The target is a fimbria/pilus outer membrane usher protein from Pseudomonadota.

Target sequence: DRPGTSKQYQVGYKNAWRSVNYGFSALRTEEGVLGRSDTQYLLSMSVPLGRGTHPVSFSADLGVRDRGGYDNSRVGITGSAGVDNNFSYGAALSDSREGGTTAIGNAEYRSRYSALNATYSHSRDFRQASVG

Starting minibinder sequence: NEEDDIAEEAILIFAMIYVLAKAGRSKNPKEKRALMKLFRKFFRYFLEARRRREELERRRRRQ

Modelled complex:
């Protein structure tokens, strides 16, 4: 609310339909005394795939702007395995209008002594891997 | 089963919205046509998944 600075307004809604969780949000940014504005809309969903004690969770996000339309998106899966859910994994693809497509993967194994994890990401401009 | 059809319907709705956003952003008419073809394909798959789920619900209610 300071003069000559940006202001942000946000509303959001989320709900469920059967096993599907979904959400919608809008973030409006107004910059300076000129009254220029930008509104970002975000749509999201998640849903379990399959039955059993370790279903895979699918999620997706989509971002659009009132100026320019499509901005970014992401889809991903996560899941676990093992009697105590001691192995977890995920993979995702994200895309942005300006940054291109990035692929990400991760896995983690937990024991009573330590946790081991690995991650990998790959994009047009860089690649990254880590082990912890 | 019914949970798989529910997931498929939801994923397809989201996919259709995604395709429309991409098509609206595109300045290439050839790309727009390809995206609208994909939209129609997703819509058909959505209707098929919805039909399967509705059929299963009818059978369950009659038993």
């Amino acid at each position: 609310d300071r003069p000559g600075t940006s202001k942000q307004y946000q509303v959001g809604y989320k709900n469920a339909w059967r096993s599907v969780n979904y959400g919608f949000s809008a973030l409006r940014t107004e910059e300076g005394v000129l009254g220029r504005s930008d509104t970002q809309y975000l749509l999201s969903m998640s849903v379990p795939l399959g039955r059993g004690t370790h279903p895979v969770s699918f999620s997706a996000d989509l971002g659009v702007r009132d100026r320019g339309g499509y901005d970014n998106s992401r889809v991903g899966i996560t899941g676990s395995a093992g009697v105590d859910n001691n192995f977890s994994y995920g993979a995702a693809l994200s895309d942005s209008r300006e940054g291109g497509t990035t692929a990400i993967g991760n896995a983690e194994y937990r024991s009573r002594y330590s946790a081991l994890n690995a991650t990998y990401s790959h994009s047009r401009d860089f690649r990254q891997a880590s082990v912890g | 089963n019914e949970e798989d059809d529910i997931a498929e319907e939801a994923i397809l709705i989201f996919a259709m919205i995604y395709v429309l956003a991409k098509a609206g952003r595109s300045k290439n008419p050839k790309e727009k046509r390809a995206l609208m073809k994909l939209f129609r394909k997703f819509f058909r798959y959505f209707l098929e998944a919805r039909r399967r789920r509705e059929e299963l619900e009818r059978r369950r209610r009659r038993q």

All structures and outcomes described here are computed predictions, and none has been measured in an experiment.

## Mutant 1: A15L

Predicted affinity for the target after A15L is much lower than that of the starting design, which is the first incumbent. Position 15 lies in the binder's first helix, and neither alanine nor leucine makes lasting contact with the target there. The contacts therefore do not explain the loss. One possibility is that the larger side chain disturbs the binder's own packing.

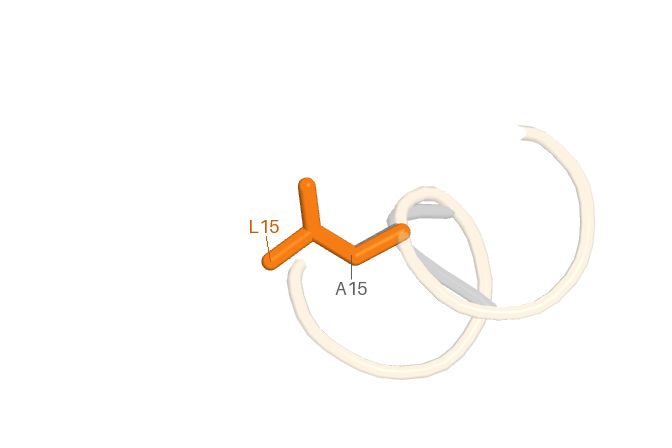
Close-up of A15L, with no target residue near enough to draw; in all close-ups the old side chain is gray, the new one orange and any target residues blue. Only one of the repeated predictions is pictured each time, with dashes for its possible hydrogen bonds; a bond that most other predictions lack is treated as absent in the text.

## Mutant 2: V19S

Incorporating V19S is expected to reduce affinity. This first-helix position also stays clear of the target before and after the mutation, so the interface offers no direct explanation. Replacing a hydrophobic side chain with a small hydroxyl-bearing one may weaken the support that holds the helix in place.

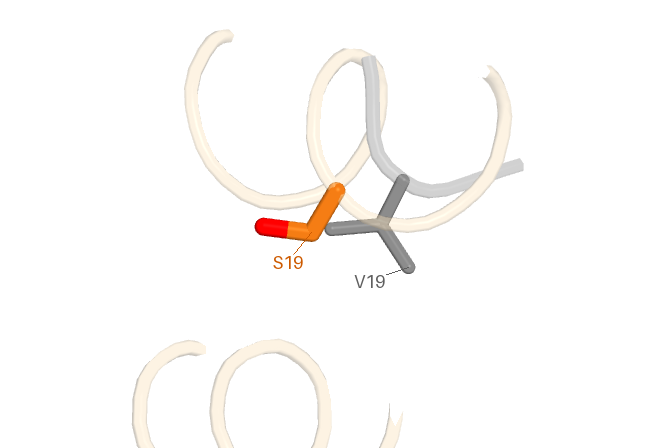
Close-up of V19S, with no target residue close enough to be shown.

## Mutant 3: A10V

Of the incumbent and the A10V mutant, the incumbent is predicted to be the far better binder. Binder A10, in the first helix, rests against V20 on a target strand. With valine in its place, the design cannot be positioned reliably on the target. Alanine's single methyl group lets a helix lie close to a sheet, and a larger side chain probably interferes with that approach.

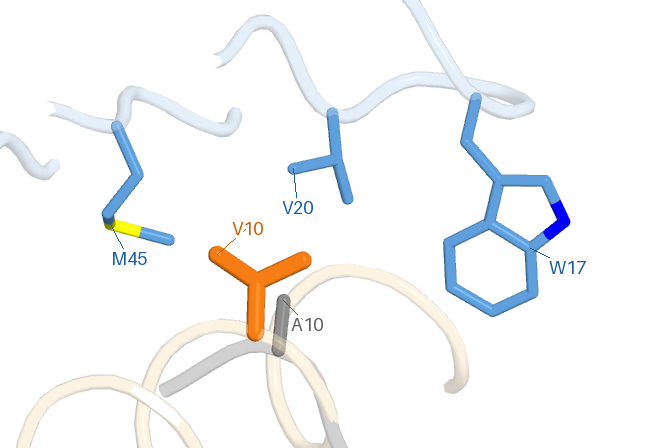
A10V overlaid on the incumbent's pose, with target W17, V20 and M45.

## Mutant 4: A21I

A21I, compared with the incumbent, is predicted to reduce affinity sharply. Binder A21 lies farther along the first helix and meets the aromatic side chain of Y70 in a target loop. The isoleucine mutant has no dependable bound arrangement. Isoleucine is hydrophobic enough for such a neighbor, so its bulk and branched shape are the likelier problem.

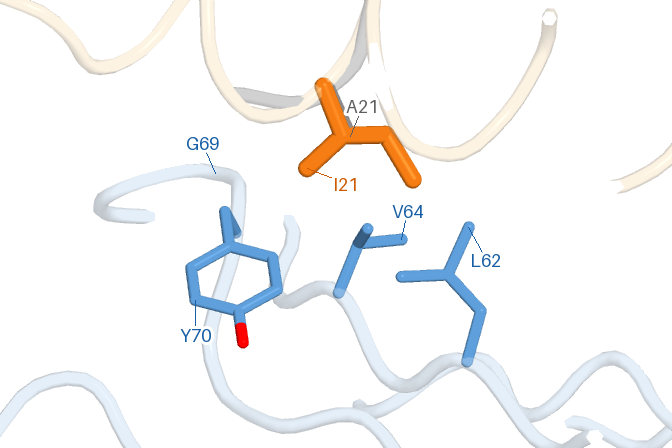
A21I overlaid on the incumbent's pose, with target L62, V64, G69 and Y70.

## Mutant 5: Y18D

The target is predicted to associate far less readily with the Y18D mutant than with the incumbent. Binder Y18, in the first helix, lies against target Y70 and S73, whereas the aspartate version yields no trustworthy pose. The mutation removes a broad, largely nonpolar surface and introduces a charge. Burying a carboxylate without a compensating partner is costly, which may account for the result.

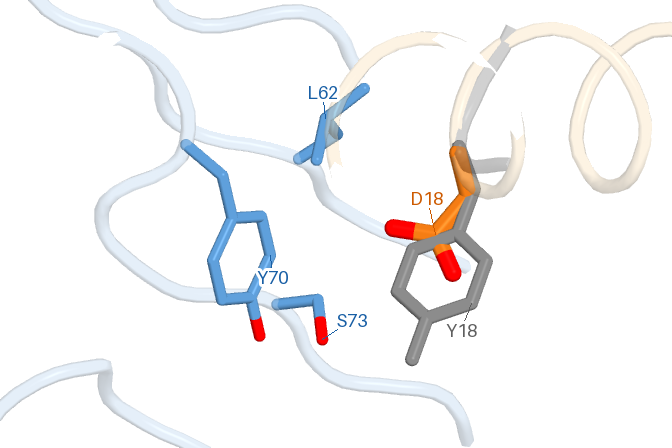
Y18D overlaid on the incumbent's pose, with target L62, Y70 and S73.

## Mutant 6: R53K

Modelled affinity after R53K drops steeply. Binder R53, in the second helix, leans on target W17 and sits near the like charge of target R18. Lysine keeps the positive charge, but the mutant's placement on the target becomes uncertain. Arginine's flat guanidinium group can stack on tryptophan and form hydrogen bonds that lysine cannot reproduce, although the contacts do not establish that either difference is responsible.

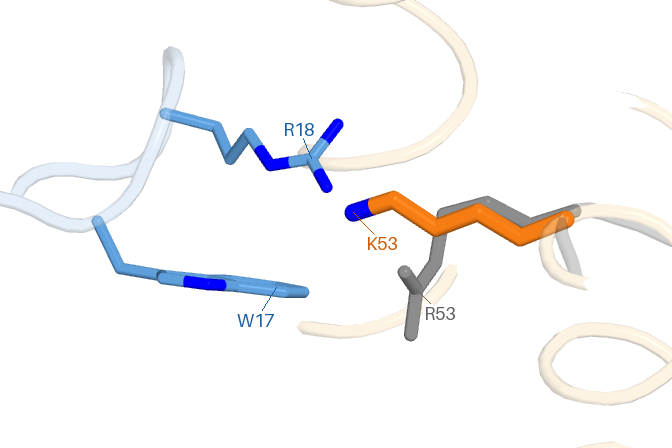
R53K overlaid on the incumbent's pose, with target W17 and R18.

## Mutant 7: A21G

Incorporating A21G is expected to weaken binding greatly. Glycine removes the methyl group that meets target Y70, and no convincing bound pose emerges. It also makes the backbone more flexible, which tends to destabilize a helix. Taken with A21I, this suggests that binder position 21 needs a side chain, but only a small one.

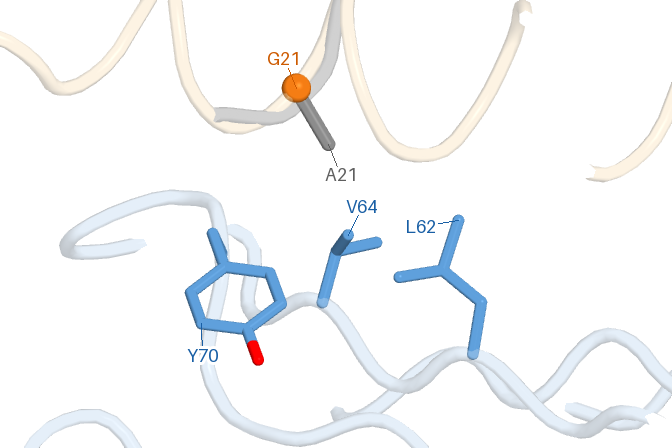
A21G overlaid on the incumbent's pose, with target L62, V64 and Y70.

## Mutant 8: A21D

Between the incumbent and the A21D mutant, the predictions favor the incumbent by a wide margin. Aspartate puts a charge where alanine offers a nonpolar contact to target Y70, and the binding mode is again unresolved. Larger, smaller and charged replacements have all fared badly here. Alanine plausibly suits the site because it is at once compact, nonpolar and favorable to a helix.

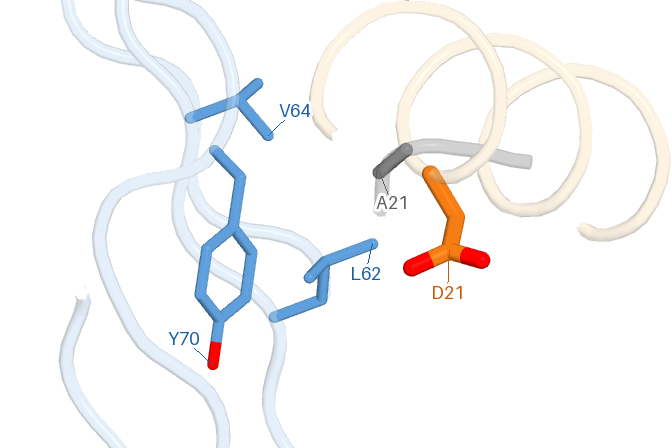
Close-up of A21D, with target L62, V64 and Y70.

## Mutant 9: I17L

I17L, compared with the incumbent, is predicted to enhance affinity. Binder I17, in the first helix, sits against L43 on a target strand, while leucine only grazes target L43 and L62. Closer packing therefore does not explain the gain. Leucine keeps the hydrophobic character and moves the branch point away from the backbone, which may suit the helix or let neighboring residues settle better. I17L is carried forward as the new incumbent.

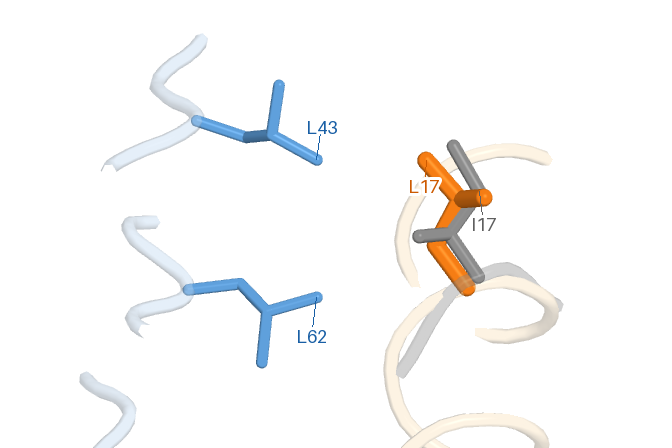
Close-up of I17L, with target L43 and L62.

## Mutant 10: Y18I

With Y18I added, the design is predicted to associate with the target more readily than the I17L incumbent does. Tyrosine contacts target Y70 and S73; isoleucine keeps S73 and trades Y70 for the strand residue L62. Binder A21 now reaches target L62 as well, while binder R53 loses its contact with target W17.

A compact hydrophobic side chain appears to seat this part of the helix better against the sheet. That reading also fits Y18D, since aspartate is smaller than tyrosine but lacks the nonpolar surface. The mutation is kept, making I17L/Y18I the incumbent.

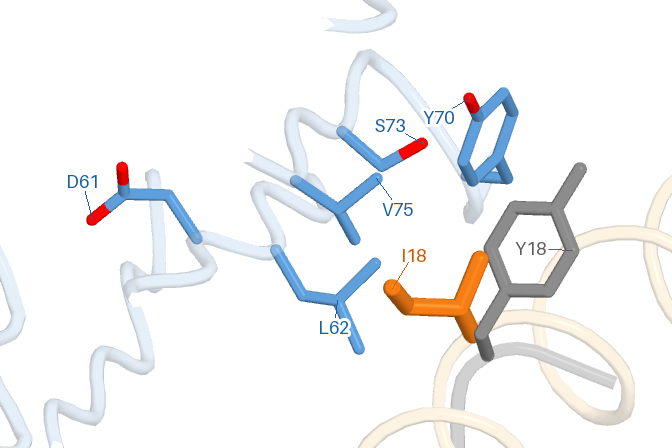
Close-up of Y18I, with target D61, L62, Y70, S73 and V75.

## Mutant 11: A7T

Computed affinity after A7T is far below that of the I17L/Y18I incumbent. Binder A7, early in the first helix, nestles against V47 on a target strand. With threonine, no reliable complex is predicted. The added branch and hydroxyl group probably fit poorly at a close, nonpolar contact, and threonine is also less comfortable in a helix than alanine.

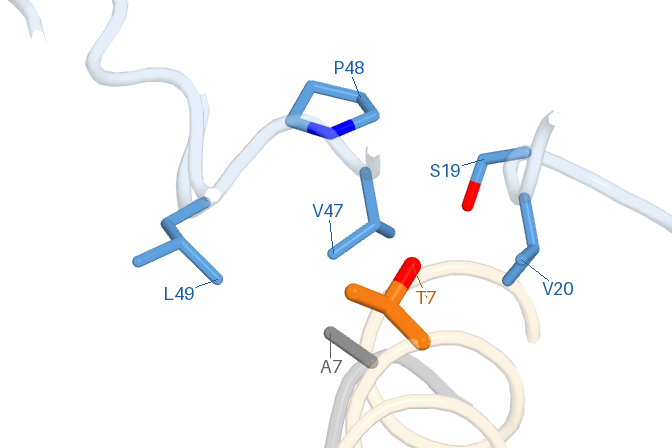
A7T overlaid on the incumbent's pose, with target S19, V20, V47, P48 and L49.

## Mutant 12: K22Y

Incorporating K22Y is expected to lower affinity substantially. In the incumbent, K22 of the binder's first helix both lies against target Y70 and forms a salt bridge with target D95. Tyrosine retains the Y70 contact but cannot supply the ion pair, and binder R25 also loses its hydrogen bond to the backbone of target G68. Lysine seems well matched because its hydrocarbon stem can meet the ring while its charged tip reaches the aspartate.

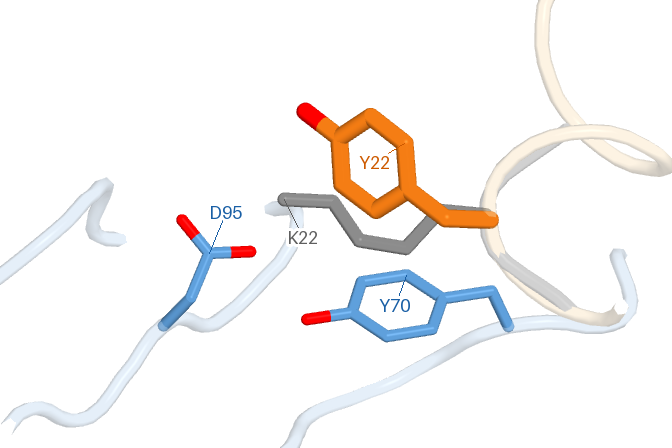
Close-up of K22Y, with target Y70 and D95.

## Mutant 13: A10L

Of the incumbent and the A10L mutant, the incumbent is the much stronger predicted binder. Leucine keeps alanine's contact with target V20 and extends to target W17, and binder D4 gains a hydrogen bond to the backbone of target G50. However, binder E3 loses its salt bridge to target R51, binder I11 leaves target V47, and binder A21 leaves target L62.

Losses spread so far along the helix suggest that the extra bulk shifts it on the sheet. A10V is consistent with the same shortage of room, and the new local contact evidently does not compensate.

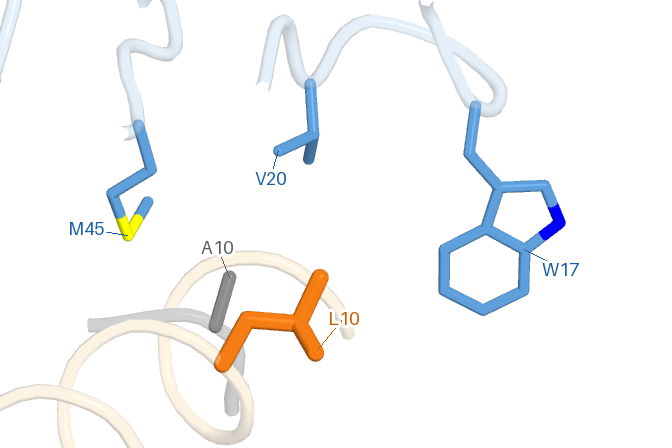
Close-up of A10L, with target W17, V20 and M45.

## Mutant 14: Y45R

Y45R, compared with the incumbent, is predicted to leave affinity about the same. Position 45 is in the binder's second helix, and neither side chain engages the target consistently, which may be why such a different residue is tolerated. Binder R53 regains its contact with target W17 without evident benefit, so that contact alone is an unconvincing explanation for the R53K result. The incumbent is retained.

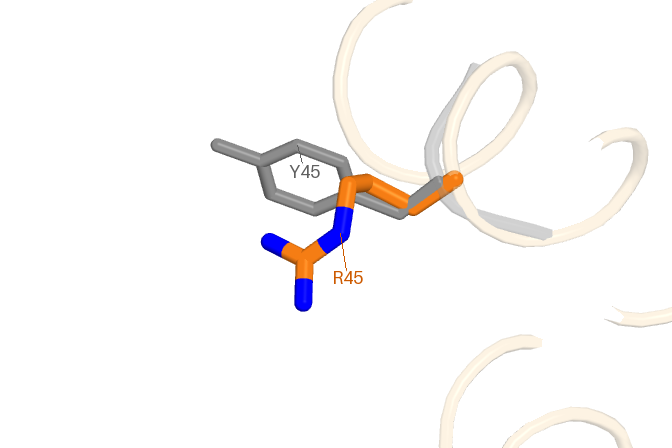
Close-up of Y45R, with no target residue near enough to appear.

## Mutant 15: I6V

The I6V mutant is expected to associate with the target about as readily as the incumbent. Near the start of the binder's first helix, isoleucine and valine both contact target W17 and R18, so the shorter branched side chain seems sufficient. Elsewhere, binder R53 picks up target W17 and binder E3 loses its salt bridge to target R51. The mutation is not carried forward.

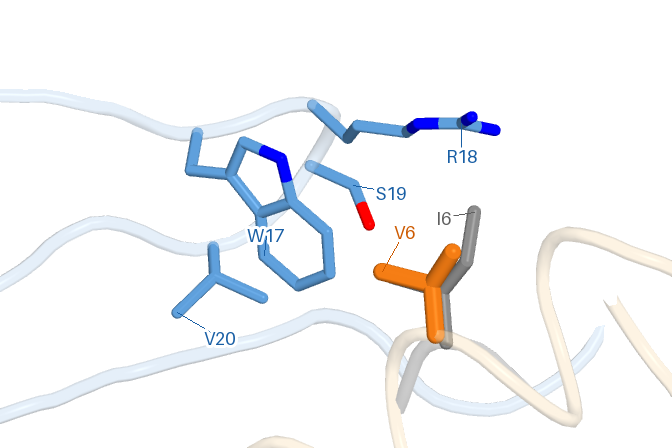
Close-up of I6V, with target W17, R18, S19 and V20.

## Mutant 16: A34R

Predicted affinity after A34R is essentially unchanged. Neither alanine nor arginine at this position in the binder's second helix makes sustained contact with the target. The salt bridge between binder E3 and target R51 disappears, as it does with I6V, suggesting that this pair is dispensable. The incumbent stays in place.

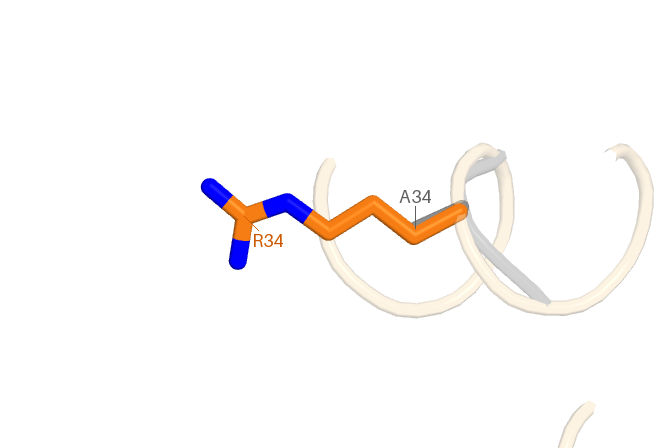
Close-up of A34R, with no target residue within drawing range.

## The resulting design

The best design overall is I17L/Y18I. It is predicted to bind far better than the starting design, and its interface is modelled with confidence.

Final sequence: NEEDDIAEEAILIFAMLIVLAKAGRSKNPKEKRALMKLFRKFFRYFLEARRRREELERRRRRQ

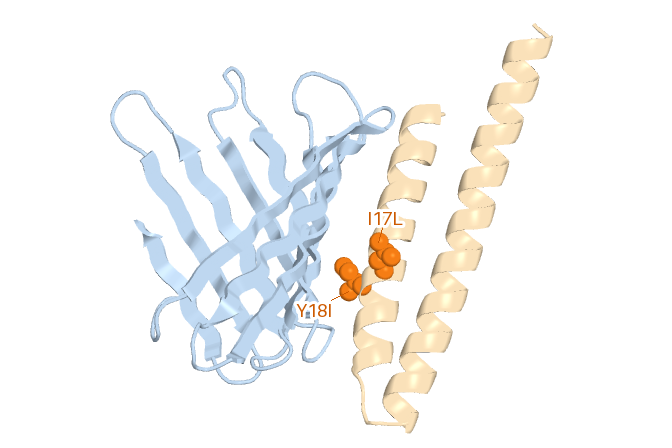
The whole final complex, with the target pale blue, the binder pale orange and the side chains that differ from the start as orange spheres.

## What the target wants

The predictions favor a helix lying close along the target's largely hydrophobic strands. Binder F14 spans target L43, S44, M45, A60, D61 and L62, and binder I11 covers target V47 and F58. Both look central, although neither has been mutated. Alanine is favored at binder positions 7, 10 and 21, facing target V47, V20 and the L62/Y70 pair, respectively. Leucine is preferred to isoleucine at binder position 17, and isoleucine to tyrosine at 18, while either isoleucine or valine serves at 6.

Around this core, the predictions favor keeping binder K22 for target Y70 and D95, and arginine at binder position 53, though its role is unclear. Binder R25 hydrogen-bonds to the backbone of target G68, and binder E2 and E57 pair with target R18, but their importance is not tested directly. The salt bridge from binder E3 to target R51 appears optional.

The changes to avoid, on these predictions, are added bulk at binder positions 7, 10 and 21, glycine at 21, aspartate at 18 or 21, and tyrosine at 22. Positions that do not touch the target also need care: arginine is tolerated at binder positions 34 and 45 in the second helix, but A15L and V19S in the first both lower predicted affinity.